The target is an aspartate dehydrogenase domain-containing protein from an Omnitrophica bacterium, possibly a single domain of it. Its site combines an exposed strand, a partly hydrophobic helix face and neighboring loops. The binder is a 66-residue miniprotein with three helices and a short strand. All structures are computed, and effects on binding are inferred from their modelled interfaces rather than measured.

Target sequence: MRSIKGITEMITKPGLVNLDFADLKTVMKRGGVAMIGLGEAARIKHCKIYLPSGAVCGIDGILSASIDAIDEVTLVTTKPPKSLGKNYEKRITVFEGNAREAVEKFPRNINVAASLSLAGVGFDRTKVQIVADPVATRINHKILAHGKFGRLRAEVENMPNPNNSKSSYMASLSAIATLKKIINPIQIGA

Starting binder sequence: MSKEEQMKKDAEEAIELLKEFRETAGKYPGENIKFAGYDNLIKETDPKLIKEAIEELLKELRERMQ

This is the structural model for those sequences.
């Protein structure tokens, strides 16, 4: 009851605070029980929560596939070593785990990991690999999924932001596109 | 002002504009709207681009509601 009340207050206090990454981390750490509580509170209070997909594509396919069983979902993020603040001379997997673990260690992956996990199989079942590749010049996000629906492979090779070369331009565009969706009378995609 | 300080200022302004957008969009049809993950995206990507886009979207949203 007290943890549900805290989650409810994140929804019922309109106009005061956006859900920041600390709030998302709190929900992610508590897993499926916290997400059920957040979704129920949002439904009861007629509250809509908008989370941009960031620098990834394929979320519409994952949303469609999640209507039925999905066997496996993996996010592979490949980055230049410079983006990870270290000089690697060889391609190396610097993280392998689930989305819950990845969110704590890699702040810049939070939006992608959260969006994919919420659209799909949740934070514990979504597999995440983060790869440093010295020949990579751009950040690449790849979603691999399969299940009764078939197989999905979605990949975005991102151009850097002009004013922040460590980040992906599509992430900025995703934030803007999400806002445009709110005011657009024609809704496209799942 | 340094480039780093300017980016920080742009991010703060973008966050305030986002709050205004949320309040404006929530008035019609009386919905409570929340944005998740925007603080990080604004701060870590391109706060000037996002700020300018929100200004334009706010103008469009207000026009629709009139």
């Amino acid at each position: 009851m007290r943890s549900i009340k805290g989650i409810t207050e994140m929804i019922t206090k309109p106009g005061l605070v956006n859900l920041d990454f600390a709030d998302l981390k709190t929900v992610m750490k508590r897993g499926g029980v916290a997400m059920i509580g957040l979704g129920e509170a949002a439904r009861i209070k007629h509250c809509k929560i908008y989370l941009p997909s960031g620098a990834v594509c394929g979320i519409d396919g994952i949303l469609s596939a999640s209507i039925d069983a999905i066997d496996e979902v993996t996010l592979v993020t490949t980055k230049p070593p410079k983006s990870l603040g270290k000089n690697y001379e060889k391609r190396i997997t610097v993280f392998e785990g689930n989305a819950r673990e990845a969110v704590e260690k890699f702040p810049r992956n939070i939006n992608v990991a959260a969006s994919l996990s919420l659209a799909g199989v949740g934070f514990d079942r979504t597999k995440v690999q983060i790869v440093a590749d010295p020949v990579a010049t751009r950040i690449n996000h790849k979603i691999l999924a399969h299940g009764k629906f078939g197989r999905l492979r979605a990949e975005v090779e991102n151009m850097p932001n002009p004013n922040n070369s460590k980040s992906s331009y599509m992430a900025s565009l995703s934030a803007i596109a999400t806002l445009k969706k709110i005011i657009n009378p024609i809704q496209i995609g799942a | 002002m340094s480039k780093e300080e300017q980016m920080k200022k742009d991010a703060e302004e973008a966050i305030e504009l986002l709050k205004e957008f949320r309040e404006t969009a929530g008035k019609y049809p009386g919905e409570n709207i929340k944005f998740a993950g925007y603080d990080n995206l604004i701060k870590e990507t391109d706060p000037k681009l996002i700020k300018e886009a929100i200004e334009e979207l706010l103008k469009e949203l207000r026009e629709r509601m009139q």

Each step alters the template, the best binder so far. Substitutions always refer to binder residues.

Step 1 makes F21N in the first helix, where phenylalanine rests against target L179 and I183. Computed binding goes down sharply, and no reliable complex emerges. A small, polar asparagine probably cannot cover these two aliphatic side chains.

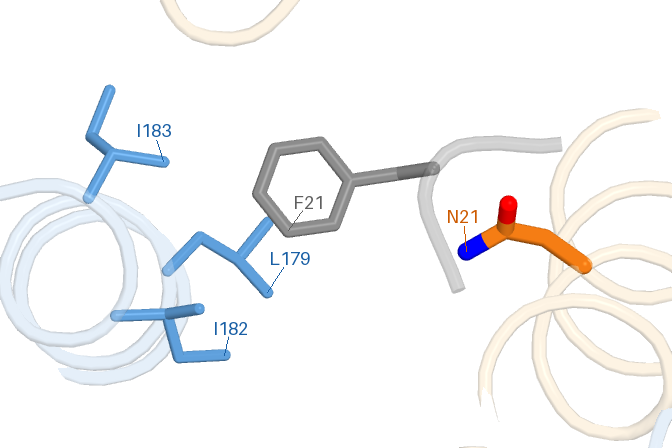
F21N, overlaid on the template's pose near target L179, I182 and I183, with the old side chain gray, the new one orange and target residues blue. Throughout, dashed lines are the polar contacts of just the one model drawn; the text goes by what most predictions agree on, which may be fewer bonds.

Step 2 introduces G37E just after the binder's strand, where glycine forms a backbone hydrogen bond with target L19. The predicted effect is negative, and the binder's placement becomes uncertain. This close backbone approach may leave no room for a charged side chain.

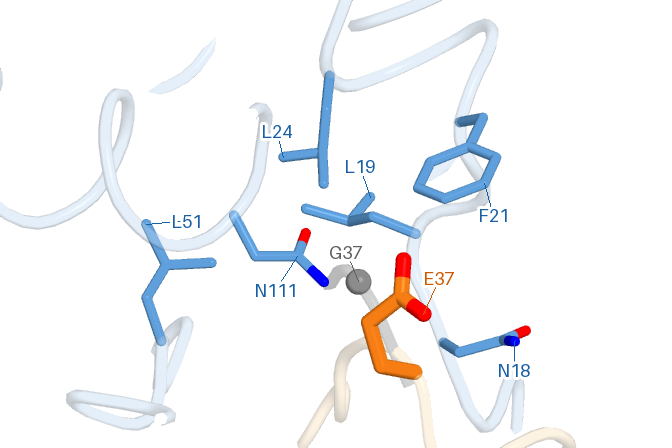
G37E with target N18, L19, L24 and L51.

In step 3, R64V replaces a third-helix arginine that hydrogen-bonds to the backbone of target I183. The variant scores below the template and lacks a dependable pose. Valine has no side-chain donor to preserve that bond, which may explain the decline.

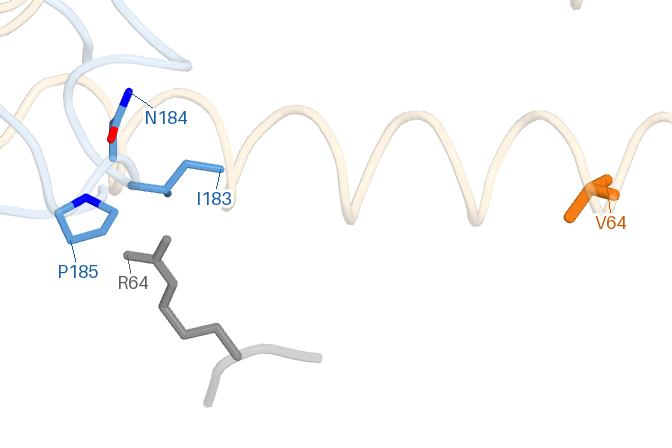
R64V, overlaid on the template's pose beside target I183, N184 and P185.

Step 4 tests A36G. This strand alanine touches target L19 and L51 and pairs with the backbone of Y50. The substitution is expected to hurt, and the complex is not confidently modelled. Losing the methyl group and loosening the strand may both matter in this template.

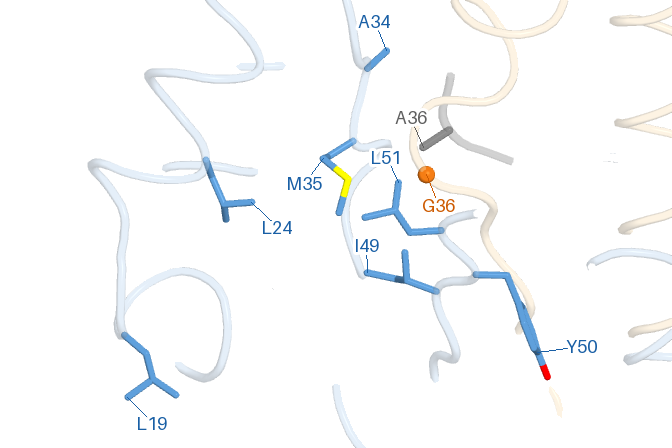
A36G among target L19, Y50 and L51.

Step 5 combines M7Y+F21Y. M7 only grazes target N163 and N164, whereas F21 lies on L179 and I183. Computed binding falls, with no well-defined pose. A hydroxyl at position 21 may suit that nonpolar patch poorly, but the two substitutions cannot be separated.

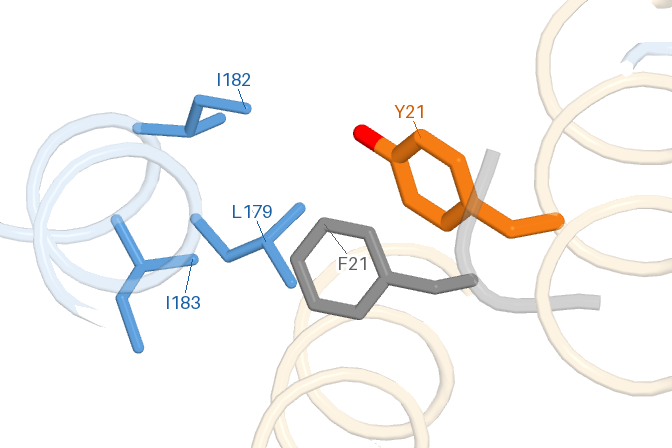
F21Y near target L179, I182 and I183.

Step 6 makes R64L, at the arginine bonded to the target's I183 backbone. The predicted effect is strongly negative, and the docking is unreliable. Leucine favors helices more than valine does, yet neither serves, suggesting a need for arginine's reach and hydrogen bonding.

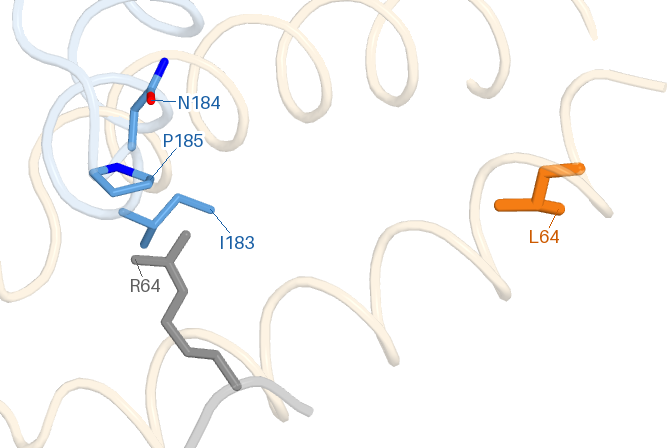
R64L, overlaid on the template's pose next to target I183, N184 and P185.

Step 7 places E23P in the first helix, at a glutamate with no consistent target contact. The variant scores far below the template and has no trustworthy pose. Proline lacks an amide hydrogen and probably distorts the helix that presents binder F21.

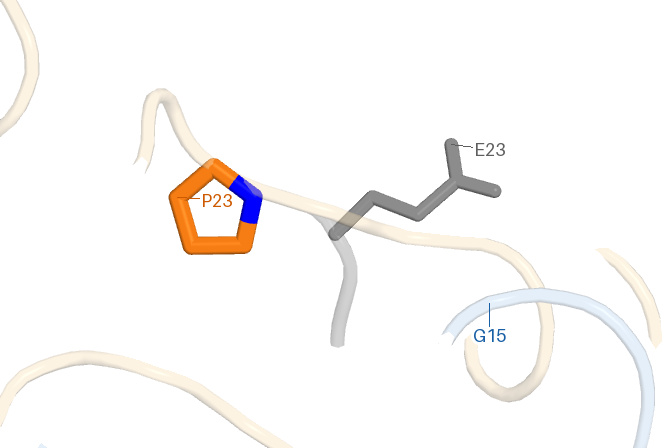
E23P, overlaid on the template's pose with target G15.

In step 8, E60H changes a third-helix glutamate lying against target I183. Computed binding goes down, and the model gives no firm placement. Histidine may fit less well or disturb the helix's charge balance, though the contacts do not settle the cause.

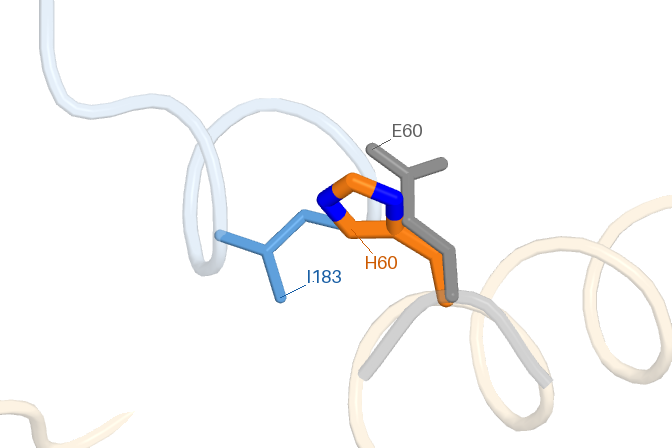
E60H, overlaid on the template's pose beside target I183.

Step 9 pairs R22Y+Y38F. R22 brushes target V17, while Y38, in the second helix, contacts P52, A175 and L179 and hydrogen-bonds to the A175 backbone. Computed binding is essentially unchanged, so the template stays. Y22 meets target V17 and N18, hydrogen-bonding to the latter. F38 loses the hydroxyl's bond but adds target Y50 and T178 to its packing. Gains and losses may cancel, or both substitutions may be neutral.

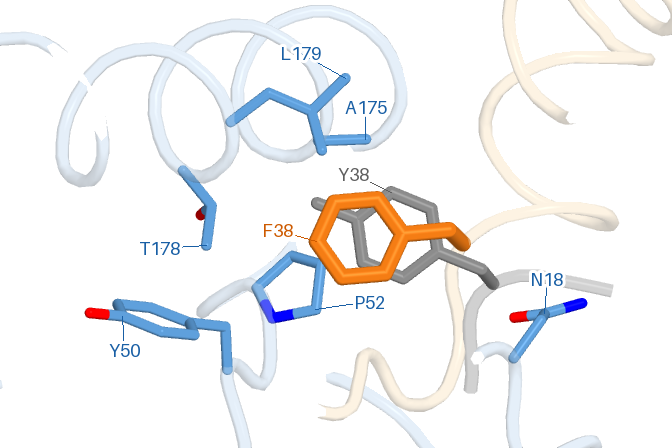
Y38F among target Y50, P52, A175, T178 and L179.

Step 10 makes F35V in the strand. The phenylalanine sits against target Y50, L179 and I182, and its backbone pairs with L19. This is expected to hurt, and no convincing complex is obtained. Valine suits strands but is probably too short to bridge the target's strand and helix.

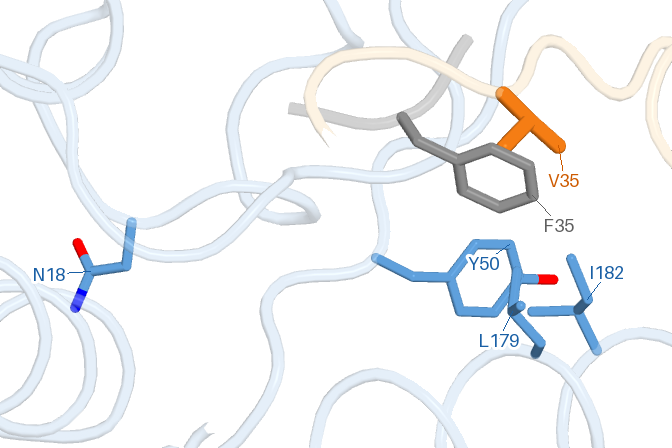
F35V with target Y50, L179 and I182.

Step 11 combines K8E+Y38M. K8 has no persistent target contact, while Y38 lies against P52, A175 and L179 and bonds to the A175 backbone. The variant scores far above the template and replaces it. M38 gives up the hydrogen bond, keeps the packing and adds target T178, while E8 makes no lasting contact. Elsewhere, binder M7 settles against target N164, and binder I33 against I182. Flexible methionine may fit the pocket better than a ring, and E8 may act through charge or helix stability, but neither substitution is tested alone.

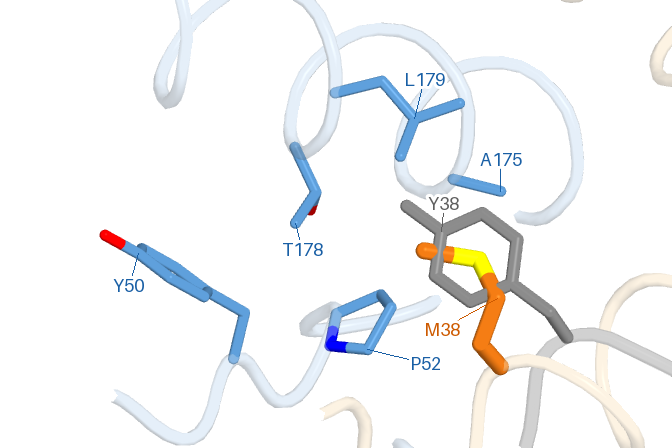
Y38M among target Y50, P52, A175, T178 and L179.

Step 12 introduces D39I in the second helix. The aspartate lay near target D20 in the starting design but has no regular contact in the current template. The predicted effect is positive, and the substitution is kept. I39 touches target N18 and forms a backbone hydrogen bond to it. Binder K34 and F35 also gain hydrogen bonds to the backbones of target K13 and V17, respectively. Removing a negative charge near an acidic loop may let that loop sit closer.

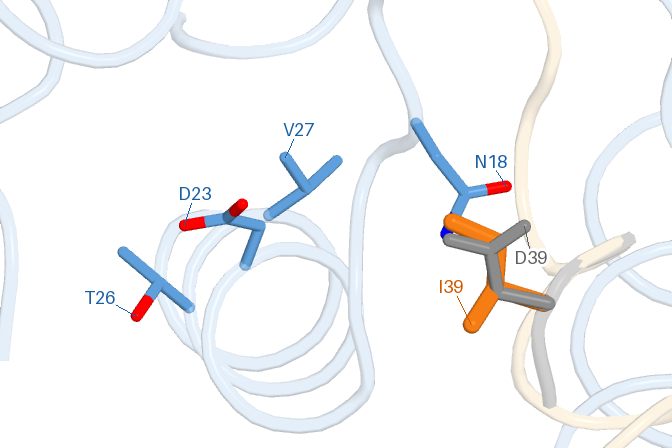
D39I with target N18, D23, T26 and V27.

In step 13, P29N replaces a proline at the end of the first helix that makes no stable target contact. Computed binding goes up, and this variant becomes the template. N29 hydrogen-bonds to the backbone of target I182. Binder R22 shifts from target G15 to V17, and binder K34 trades contact with I49 for a bond to the L16 backbone. Asparagine probably helps by offering the target helix's end a donor that proline lacks.

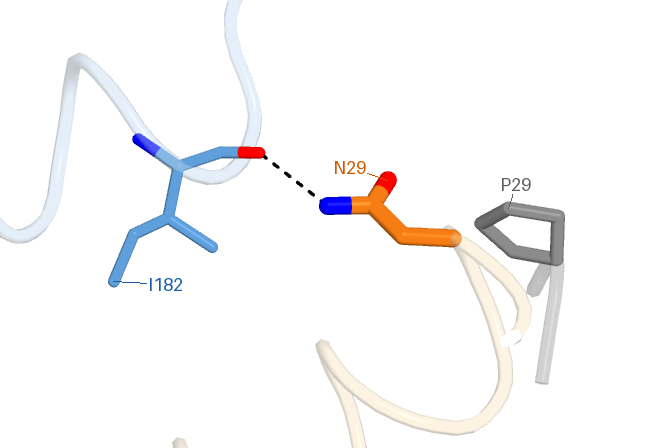
P29N beside target I182.

Step 14 tests M7H, at a first-helix methionine now resting on target N164. The variant scores level with the template and is not adopted. H7 only skims N164, suggesting that this peripheral contact contributes little.

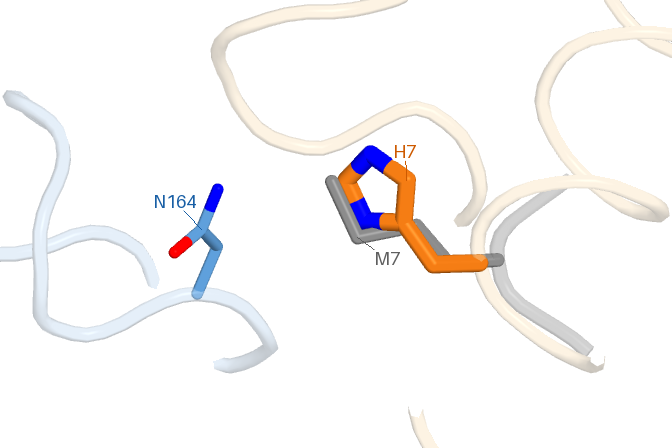
M7H near target N164.

Step 15 makes D46L in the loop between the second and third helices. The aspartate contacts target N161, hydrogen-bonds to both the side chain and backbone of N163, and bonds through its own backbone to S172. The substitution is expected to hurt severely, and the pose is left undetermined. Leucine cannot accept the side-chain hydrogen bonds, so this polar anchor is probably lost.

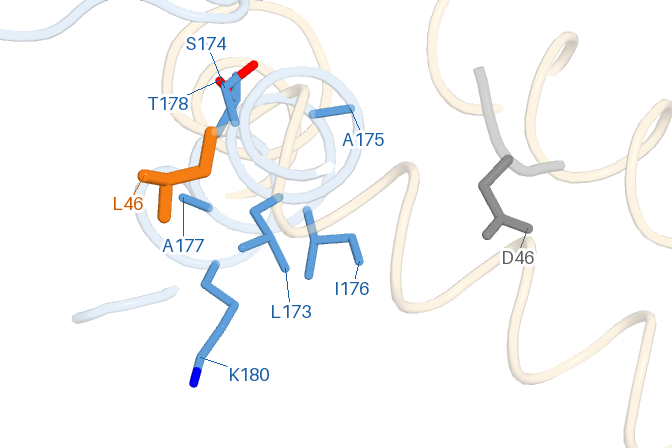
D46L, overlaid on the template's pose with target S174, A175 and I176.

Step 16 applies A36G to the current template, where alanine still touches target L19 and L51 and pairs with Y50. The predicted effect is neutral, and the template is retained. G36 keeps the backbone bond to Y50 but loses both leucine contacts. The same substitution scored lower in step 4, so the interface gained since then may compensate for the missing methyl group.

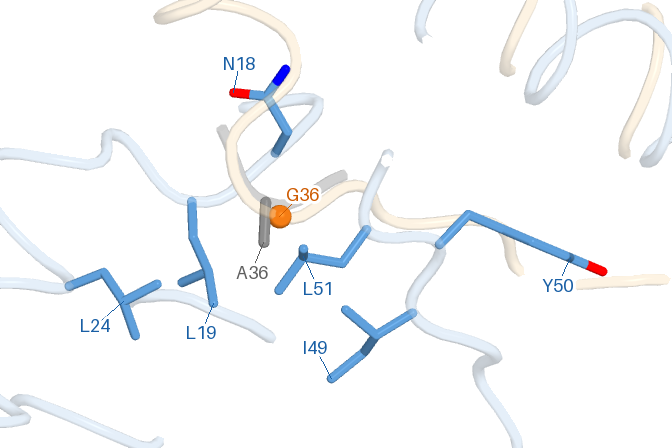
A36G among target L19, I49, Y50 and L51.

The best design, from step 13, carries K8E+P29N+Y38M+D39I. It scores far above the starting binder and has a confidently predicted interface.

Final binder sequence: MSKEEQMEKDAEEAIELLKEFRETAGKYNGENIKFAGMINLIKETDPKLIKEAIEELLKELRERMQ

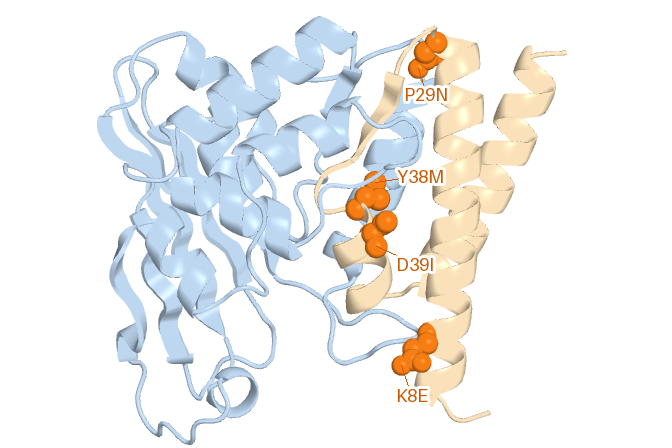
The final complex, with the target pale blue, the binder pale orange and side chains that differ from the start as orange spheres.

For this target, the predictions favor a binder strand that pairs with target K48 and Y50 and with the V17–L19 loop, keeping glycine at binder position 37. Alanine is the safer choice at 36, although the improved interface tolerates glycine. Large nonpolar side chains should cover target L179, I182 and I183, as binder F21 and F35 do. Methionine at 38, favored together with E8, fills the pocket formed by target P52, A175, T178 and L179, and isoleucine is preferred to aspartate at 39, beside target N18.

Around this core, the models favor polar anchors: binder D46 at target N163, and binder N29 and R64 at the backbones of target I182 and I183. They disfavor aliphatic replacements at 46 and 64, smaller side chains at 21 and 35, glutamate at 37, histidine at 60 and proline at 23 within the first helix.